Target, a ParB N-terminal domain-containing protein from Nocardioidaceae: MDATTEHSSSSLLSLEMTDKLYPDHDFPSTADNLWHYGIDQDVPCFSLCTVNSVRVHPGQLLDDPDALESQEKVASLQQAIRSGDPLPPVYLLHTVSNDYDYYLFEGMHRFTASHRERADMLAWLAHIGCCGGPTPTERT

Starting design, a 78-residue minibinder: MSKLTLEQIMEIVLAAAVALADKGIEPEITFSRKGDQVTIEVDIKAGSYSEESEEAVEAFFAGQEFSPDQVELRIRRA

The two are predicted to dock like this:
Amino acid sequence: MDATTEHSSSSLLSLEMTDKLYPDHDFPSTADNLWHYGIDQDVPCFSLCTVNSVRVHPGQLLDDPDALESQEKVASLQQAIRSGDPLPPVYLLHTVSNDYDYYLFEGMHRFTASHRERADMLAWLAHIGCCGGPTPTERT
Amino acid sequence: MSKLTLEQIMEIVLAAAVALADKGIEPEITFSRKGDQVTIEVDIKAGSYSEESEEAVEAFFAGQEFSPDQVELRIRRA
């Protein structure tokens, strides 16, 4: 047990506050859709874990500087990370990539902020069927 | 009986992780669904594994008012 674990308890207690800071977080609807889509027949489980953001495929990073509202949301999340405030878990799948362990399917603003800050993130890791099953590259 | 929603399960697992971390237990928690029943598996690191840590996990989930038909709890040494 290291010192971060005691602040991690504070981290989890801050989830309600994080929702207020990131109102576009569609956690219940997205999670429910994934449950119906993946778990209804084929997704066997979720694991709650801490993940190094550099191990996540960068394809879902929000890098459009002209998307001002998204960039403002990312900047607000970066400030929360710098302040030591926790963020709600993102949603990941295993990937078969040689360079990355995970693919992100929900939590793009939190992922982008964590990646920029070089911070670990709390994540729900979905175990969907066989490795390399249908990966929602377009969020179907 | 009513089927637990994904949100309900995730909220409980997050609460479990906080409560167990407060006791010095760093669990990895995984859940899955088979029909209407959910299996929650709590893997306790070998350094924290003990009868006391198992009892703490059992006590947390016993307080969650699940029926045994809705949730199967498994505790393992990681």

The site is a target strand running from Cys45 to Leu48, together with a nearby hydrophobic surface that includes Tyr91 and Trp124. The binder lays its first strand along the target strand and rests its first helix on that surface.

Every structure and binding effect described here is calculated, not measured. All substitutions are in the binder, and each mutant is made from and compared with the working design, the best so far.

## Mutant 1: positions 18, 29 and 31

What follows from changing valine 18 to alanine, isoleucine 29 to alanine and phenylalanine 31 to aspartate?

Prediction: The mutant ranks lower and has no reliable docked position. Binder Val18 lay against target Leu12, while Ile29 and Phe31 paired with the target strand. Aspartate would put charge beside target Phe46 and Trp124, a plausible cost, though the substitutions cannot be separated.

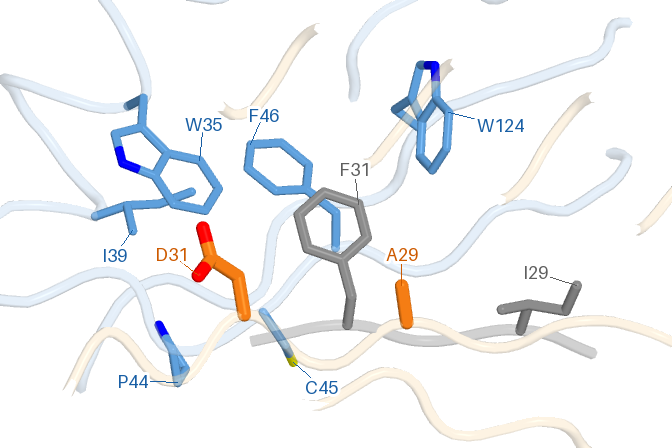
Phenylalanine 31 to aspartate and isoleucine 29 to alanine, overlaid on the earlier pose, with old side chains gray, new ones orange and target residues, including Phe46 and Trp124, blue. The close-ups each come from a single predicted structure, whose polar contacts are dashed; the description keeps to bonds found in a majority of the models.

## Mutant 2: positions 6, 17 and 18

How does the first helix take leucine 6 to phenylalanine, alanine 17 to isoleucine and valine 18 to leucine?

Prediction: The calculation disfavors them, and the placement becomes uncertain. The original residues met target Trp35 and Phe46, grazed Leu48 and touched Leu12, respectively. All three replacements are larger, so crowding is possible.

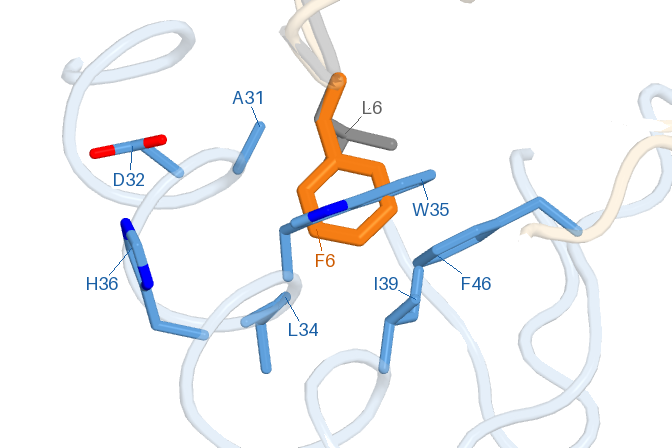
Leucine 6 to phenylalanine, overlaid on the earlier pose near target Trp35 and Phe46.

## Mutant 3: position 10

What does methionine 10 to valine do in the first helix?

Prediction: It gives a poorer predicted binder, with no dependable pose. Binder Met10 nestled among target Phe46, Tyr91 and Trp124. Short, branched valine probably cannot follow these rings as a long, flexible side chain can.

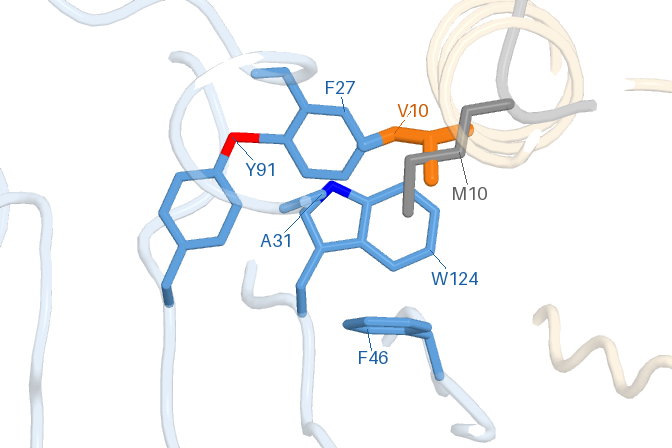
Methionine 10 to valine, with target Phe46, Tyr91 and Trp124.

## Mutant 4: positions 14, 24 and 31

What about leucine 14 to phenylalanine, glycine 24 to alanine and phenylalanine 31 to tyrosine?

Prediction: The set is deleterious in the model, which cannot place the binder reliably. Binder Leu14 sat against target Leu48, Pro89 and Trp124, while loop residue Gly24 had no lasting contact. Added bulk at 14 or a hydroxyl at 31 could disturb the hydrophobic fit.

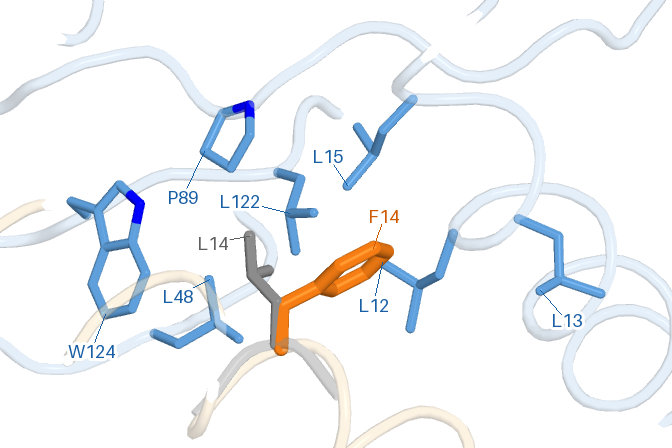
Leucine 14 to phenylalanine, overlaid on the earlier pose near target Leu48, Pro89 and Trp124.

## Mutant 5: positions 10, 13 and 30

How do methionine 10 to tyrosine, valine 13 to tryptophan and threonine 30 to methionine fare?

Prediction: The modelled interface deteriorates, leaving no trustworthy pose. Binder Val13 fitted against target Leu48 and Trp124, where large rings at 10 and 13 may lack room. Methionine also lacks the hydroxyl with which binder Thr30 could hydrogen-bond to target Ser47.

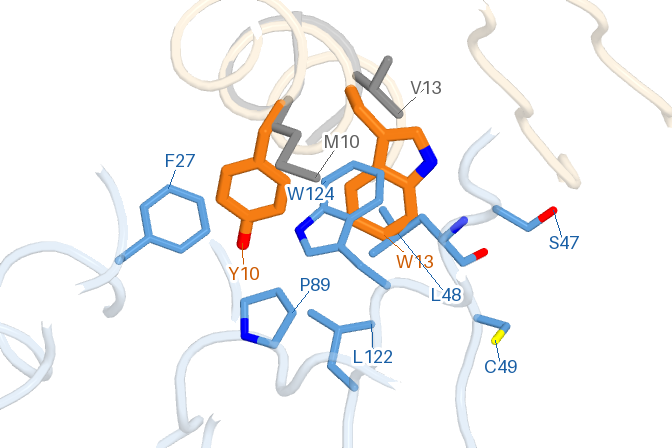
Methionine 10 to tyrosine and valine 13 to tryptophan, overlaid on the earlier pose near target Leu48 and Trp124.

## Mutant 6: position 29

What is the effect of isoleucine 29 to glutamate in the first strand?

Prediction: The calculated effect is about neutral. The binder shifts and its Leu14 reaches target Met17, but the backbone hydrogen bond from position 29 to target Leu48 survives. That bond needs no particular side chain, which may explain the tolerance.

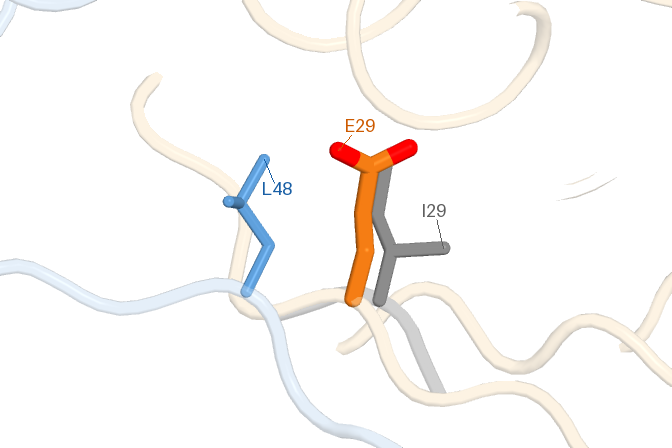
Isoleucine 29 to glutamate, with target Leu48.

## Mutant 7: position 31

What does phenylalanine 31 to tyrosine do alone?

Prediction: This mutant ranks lower, with its docking unresolved. Binder Phe31 bonded to the backbone of target Phe46 and leaned on Phe46 and Trp124. Tyrosine adds only a hydroxyl, which perhaps finds neither room nor a polar partner.

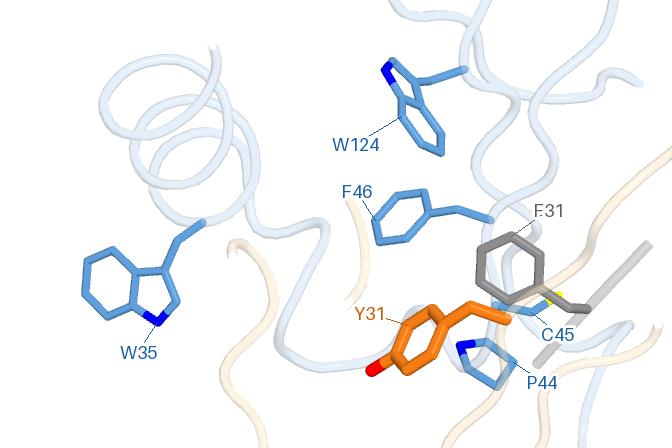
Phenylalanine 31 to tyrosine, with target Phe46 and Trp124.

## Mutant 8: positions 7, 14 and 18

What comes of glutamate 7 to valine, leucine 14 to phenylalanine and valine 18 to proline?

Prediction: The result is a poorer predicted binder with no settled pose. Binder Glu7 touched target Pro28, and positions 14 and 18 faced hydrophobic target residues. Proline could distort the helix carrying all three, though its effect is not isolated.

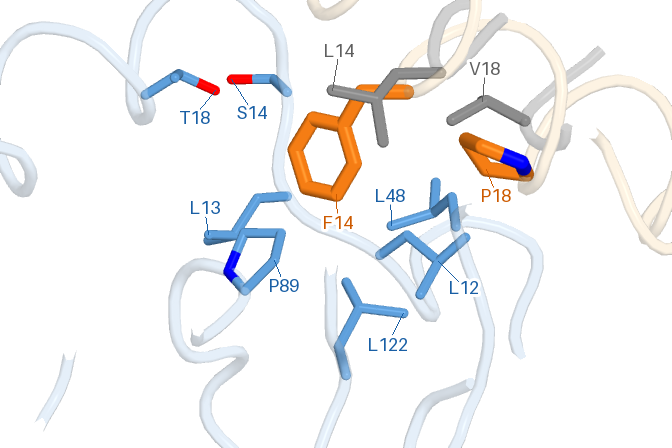
Leucine 14 to phenylalanine and valine 18 to proline, with target Leu12, Leu48 and Pro89.

## Mutant 9: positions 6, 7 and 10

How does the helix respond to leucine 6 to isoleucine, glutamate 7 to proline and methionine 10 to phenylalanine?

Prediction: The calculation disfavors this mutant and finds no convincing placement. Binder Leu6 and Met10 both met target Phe46. Their stiffer replacements may fit it badly, and proline may alter the start of the helix.

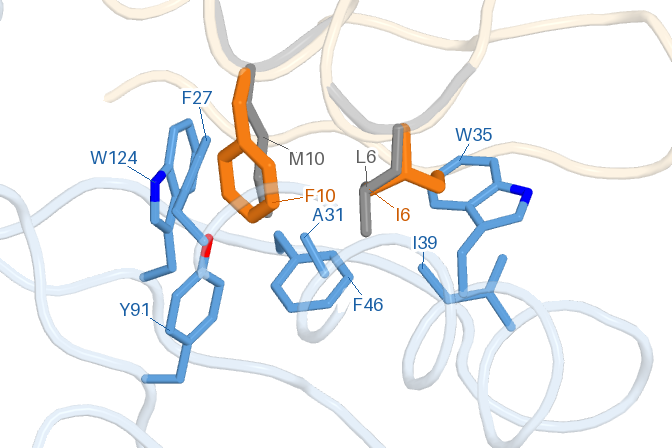
Methionine 10 to phenylalanine and leucine 6 to isoleucine, overlaid on the earlier pose near target Trp35, Phe46 and Trp124.

## Mutant 10: positions 6, 10 and 33

What happens with leucine 6 to isoleucine, methionine 10 to tyrosine and arginine 33 to glutamine?

Prediction: The design ranks lower, and its pose is doubtful. Binder Arg33 only brushed target Pro44, so the changes facing the target's aromatic rings, at 6 and 10, seem likelier causes.

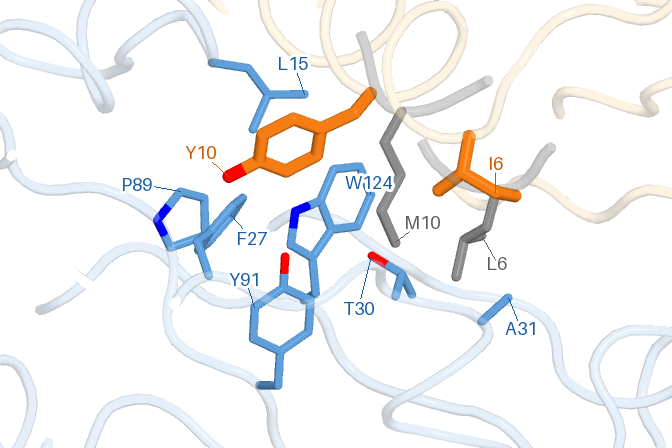
Methionine 10 to tyrosine and leucine 6 to isoleucine, with target Phe27, Tyr91 and Trp124.

## Mutant 11: positions 26, 31 and 32

What of glutamate 26 to methionine, phenylalanine 31 to tyrosine and serine 32 to leucine?

Prediction: Together they are predicted to be deleterious, and no firm pose emerges. Binder loop residue Glu26 skimmed target Met1 and Asp2, and Ser32 touched target Cys45. Tyrosine at 31 was disfavored alone and could account for this result.

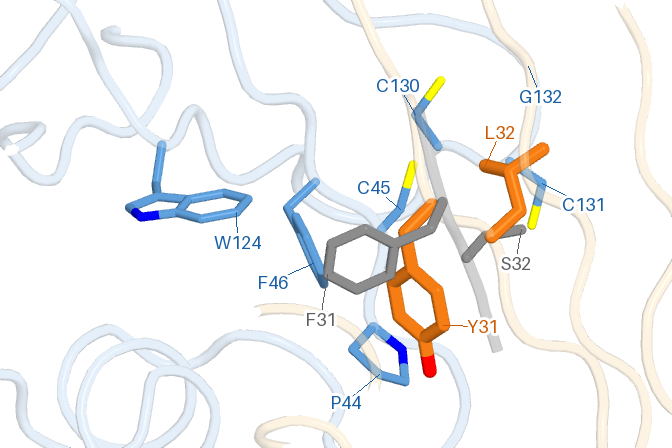
Phenylalanine 31 to tyrosine and serine 32 to leucine, with target Cys45, Phe46 and Trp124.

## Mutant 12: position 29

How does isoleucine 29 to valine compare?

Prediction: The ranking is essentially unchanged. Although the binder moves, its backbone still bonds to target Leu48. As with glutamate, the main chain appears to do the work.

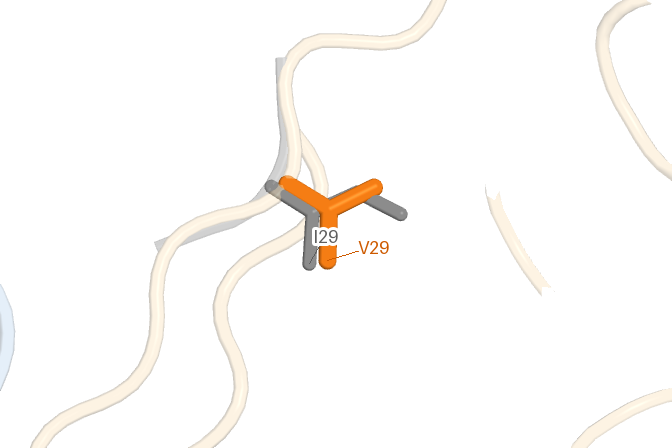
Isoleucine 29 to valine, with the old binder overlaid on the new pose and no target residue near enough to draw.

## Mutant 13: position 31

What does phenylalanine 31 to alanine do?

Prediction: It is about neutral in the calculation, so the working design is still the starting one. Binder Ala31 loses target Trp124 but keeps its backbone bond and side-chain contact with Phe46. The pose shifts and binder Val18 reaches target Leu13, possibly compensating. The ring therefore seems dispensable in this design.

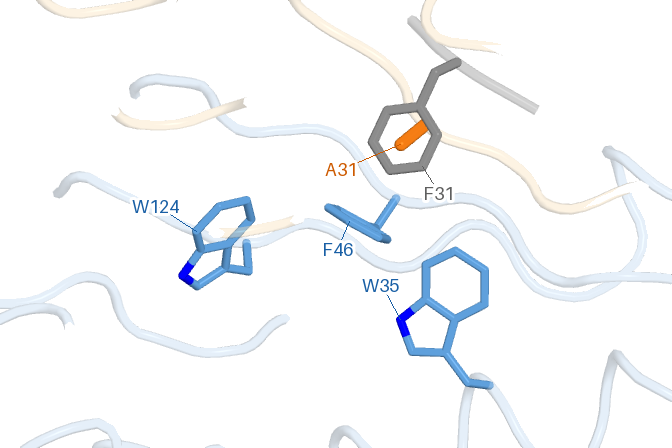
Phenylalanine 31 to alanine, with target Trp35, Phe46 and Trp124.

## Mutant 14: positions 28, 33 and 64

What follows from glutamate 28 to threonine, arginine 33 to glutamine and glutamine 64 to leucine?

Prediction: The modelled interface improves, and this becomes the working design. In a shifted pose, binder Thr28 lightly touches target Ser47, Leu48 and Cys49, where glutamate had no stable contact. Binder Gln33 grazes target Val43 as well as Pro44. Position 64, in the second helix, makes no consistent contact before or after. Such faint contacts do not explain the gain, and no single substitution can be credited.

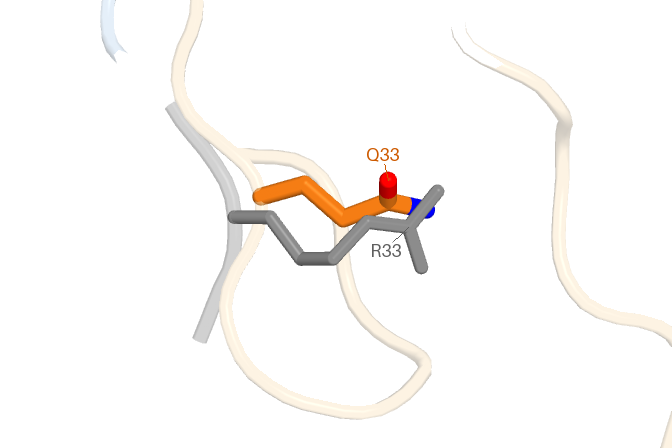
Arginine 33 to glutamine, with the old binder overlaid on the new pose and no target residue near enough to draw.

## Mutant 15: position 11

What is the effect of glutamate 11 to arginine in the first helix?

Prediction: The calculation favors it, and it joins the working design. Binder Glu11 rested on target Tyr22, whereas Arg11 forms a salt bridge with target Asp19 and lies against Phe27. Pairing opposite charges probably helps. The binder also resettles: its Leu14 trades target Leu21 for Thr18, its Ala15 meets target Leu15, and its Thr39 meets target Pro134.

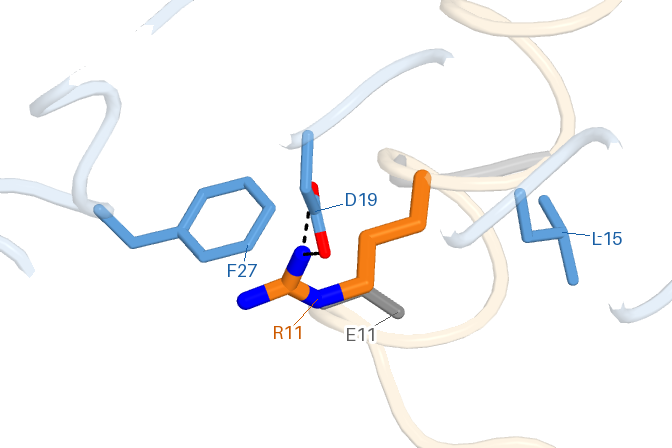
Glutamate 11 to arginine, with the old binder overlaid on the new pose near target Leu15, Asp19 and Phe27.

## Mutant 16: position 31

How does phenylalanine 31 to leucine fare?

Prediction: It makes a poorer predicted binder. Leucine keeps the backbone bond and target Trp124 but loses side-chain contact with Phe46. As the pose shifts, binder Glu7 and Met10 leave target Phe27 and binder Val13 leaves target Leu48, despite new contacts from binder Ile12 and Leu14. Since alanine was tolerated earlier, leucine's branched shape seems a likelier problem than its smaller size.

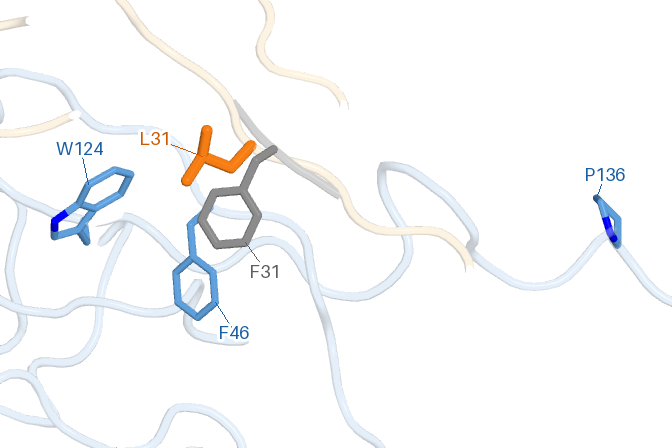
Phenylalanine 31 to leucine, with target Phe46, Trp124 and Pro136.

## Mutant 17: position 31

And phenylalanine 31 to tryptophan?

Prediction: The mutant ranks far lower. Tryptophan still touches target Phe46 and Trp124, but the backbone bond to Phe46 disappears. Binder Ser32, Thr39 and Arg74 lose target Cys45, Pro134 and Thr135, respectively, although binder Leu14 gains target Trp124. The larger ring may pry the paired strands apart.

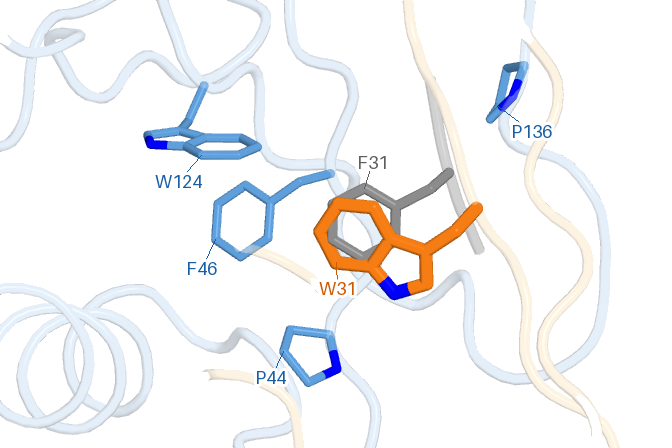
Phenylalanine 31 to tryptophan, with target Pro44, Phe46 and Trp124.

## Mutant 18: position 10

What does methionine 10 to tryptophan do?

Prediction: The modelled interface deteriorates sharply. Binder Met10 reached target Phe27, Leu34, Tyr91 and Trp124, but tryptophan keeps only Phe27 and Trp124. Binder Leu6 also loses target Phe46, and binder Arg11 loses target Phe27. With valine disfavored too, this pocket appears to suit a long, slender side chain.

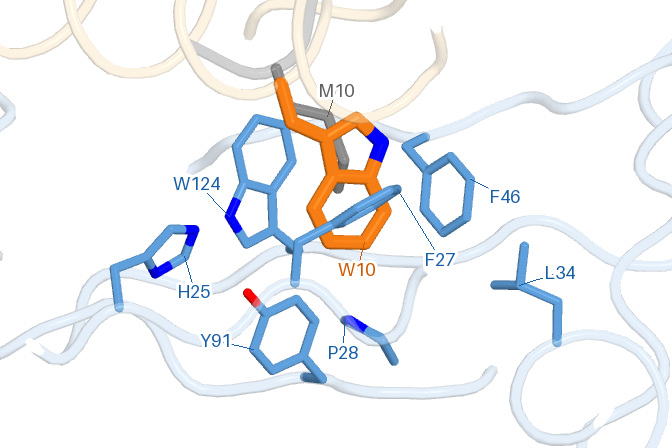
Methionine 10 to tryptophan, with target Phe27, Leu34, Tyr91 and Trp124.

## Mutant 19: position 64

What happens with leucine 64 to phenylalanine in the second helix?

Prediction: The substitution is predicted to be beneficial and is kept. In the working design, binder Leu64 now touches target Ser11. Phenylalanine retains that contact and extends to target Leu12, presumably covering more hydrophobic surface.

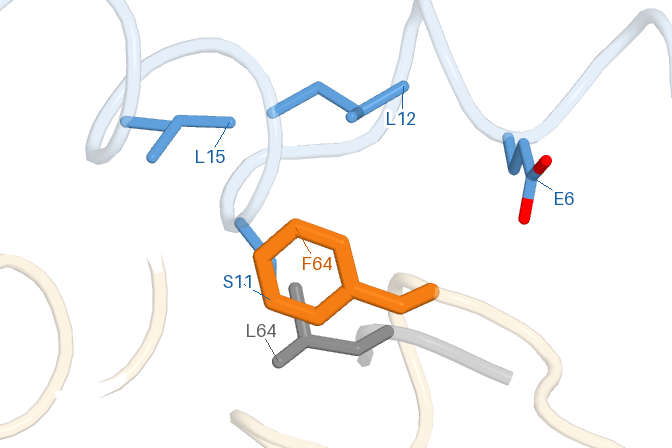
Leucine 64 to phenylalanine, with target Ser11, Leu12 and Leu15.

## What this target wants

Mutant 19 is the best design, ranking far above the start with a confidently predicted interface. It carries Arg11, Thr28, Gln33 and Phe64.

Final sequence: MSKLTLEQIMRIVLAAAVALADKGIEPTITFSQKGDQVTIEVDIKAGSYSEESEEAVEAFFAGFEFSPDQVELRIRRA

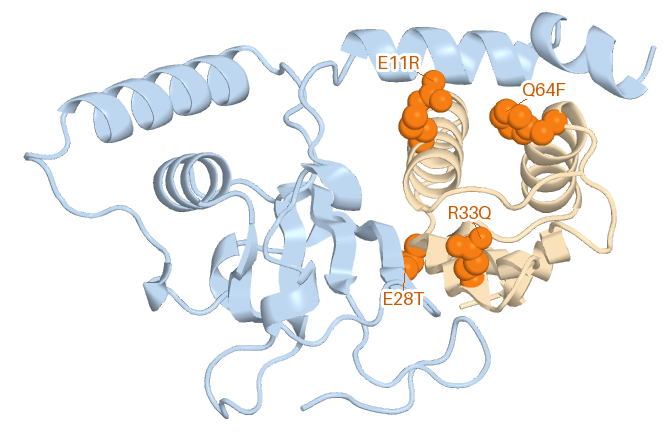
The final complex, with the target pale blue, the binder pale orange and side chains that differ from the start as orange spheres.

The predictions favor a strand whose backbone at binder positions 29, 31 and 33 pairs with target Leu48, Phe46 and Pro44, with binder Thr30 bonding to target Ser47. Position 29 tolerates glutamate or valine. Position 31 suits phenylalanine and accepted alanine in the starting design.

In the first helix, they favor flexible methionine at 10 against the target's aromatic rings, and arginine at 11 opposite target Asp19. Binder Leu6, Val13, Leu14 and Val18 supply the surrounding hydrophobic contacts, though none was changed alone. In the second helix, phenylalanine at 64 is preferred to leucine beside target Ser11 and Leu12.

The calculations argue against tyrosine, leucine and especially tryptophan at 31, and against valine and especially tryptophan at 10. Other new aromatic rings and prolines in the first helix appeared only in disfavored combinations, so the case against them is less certain.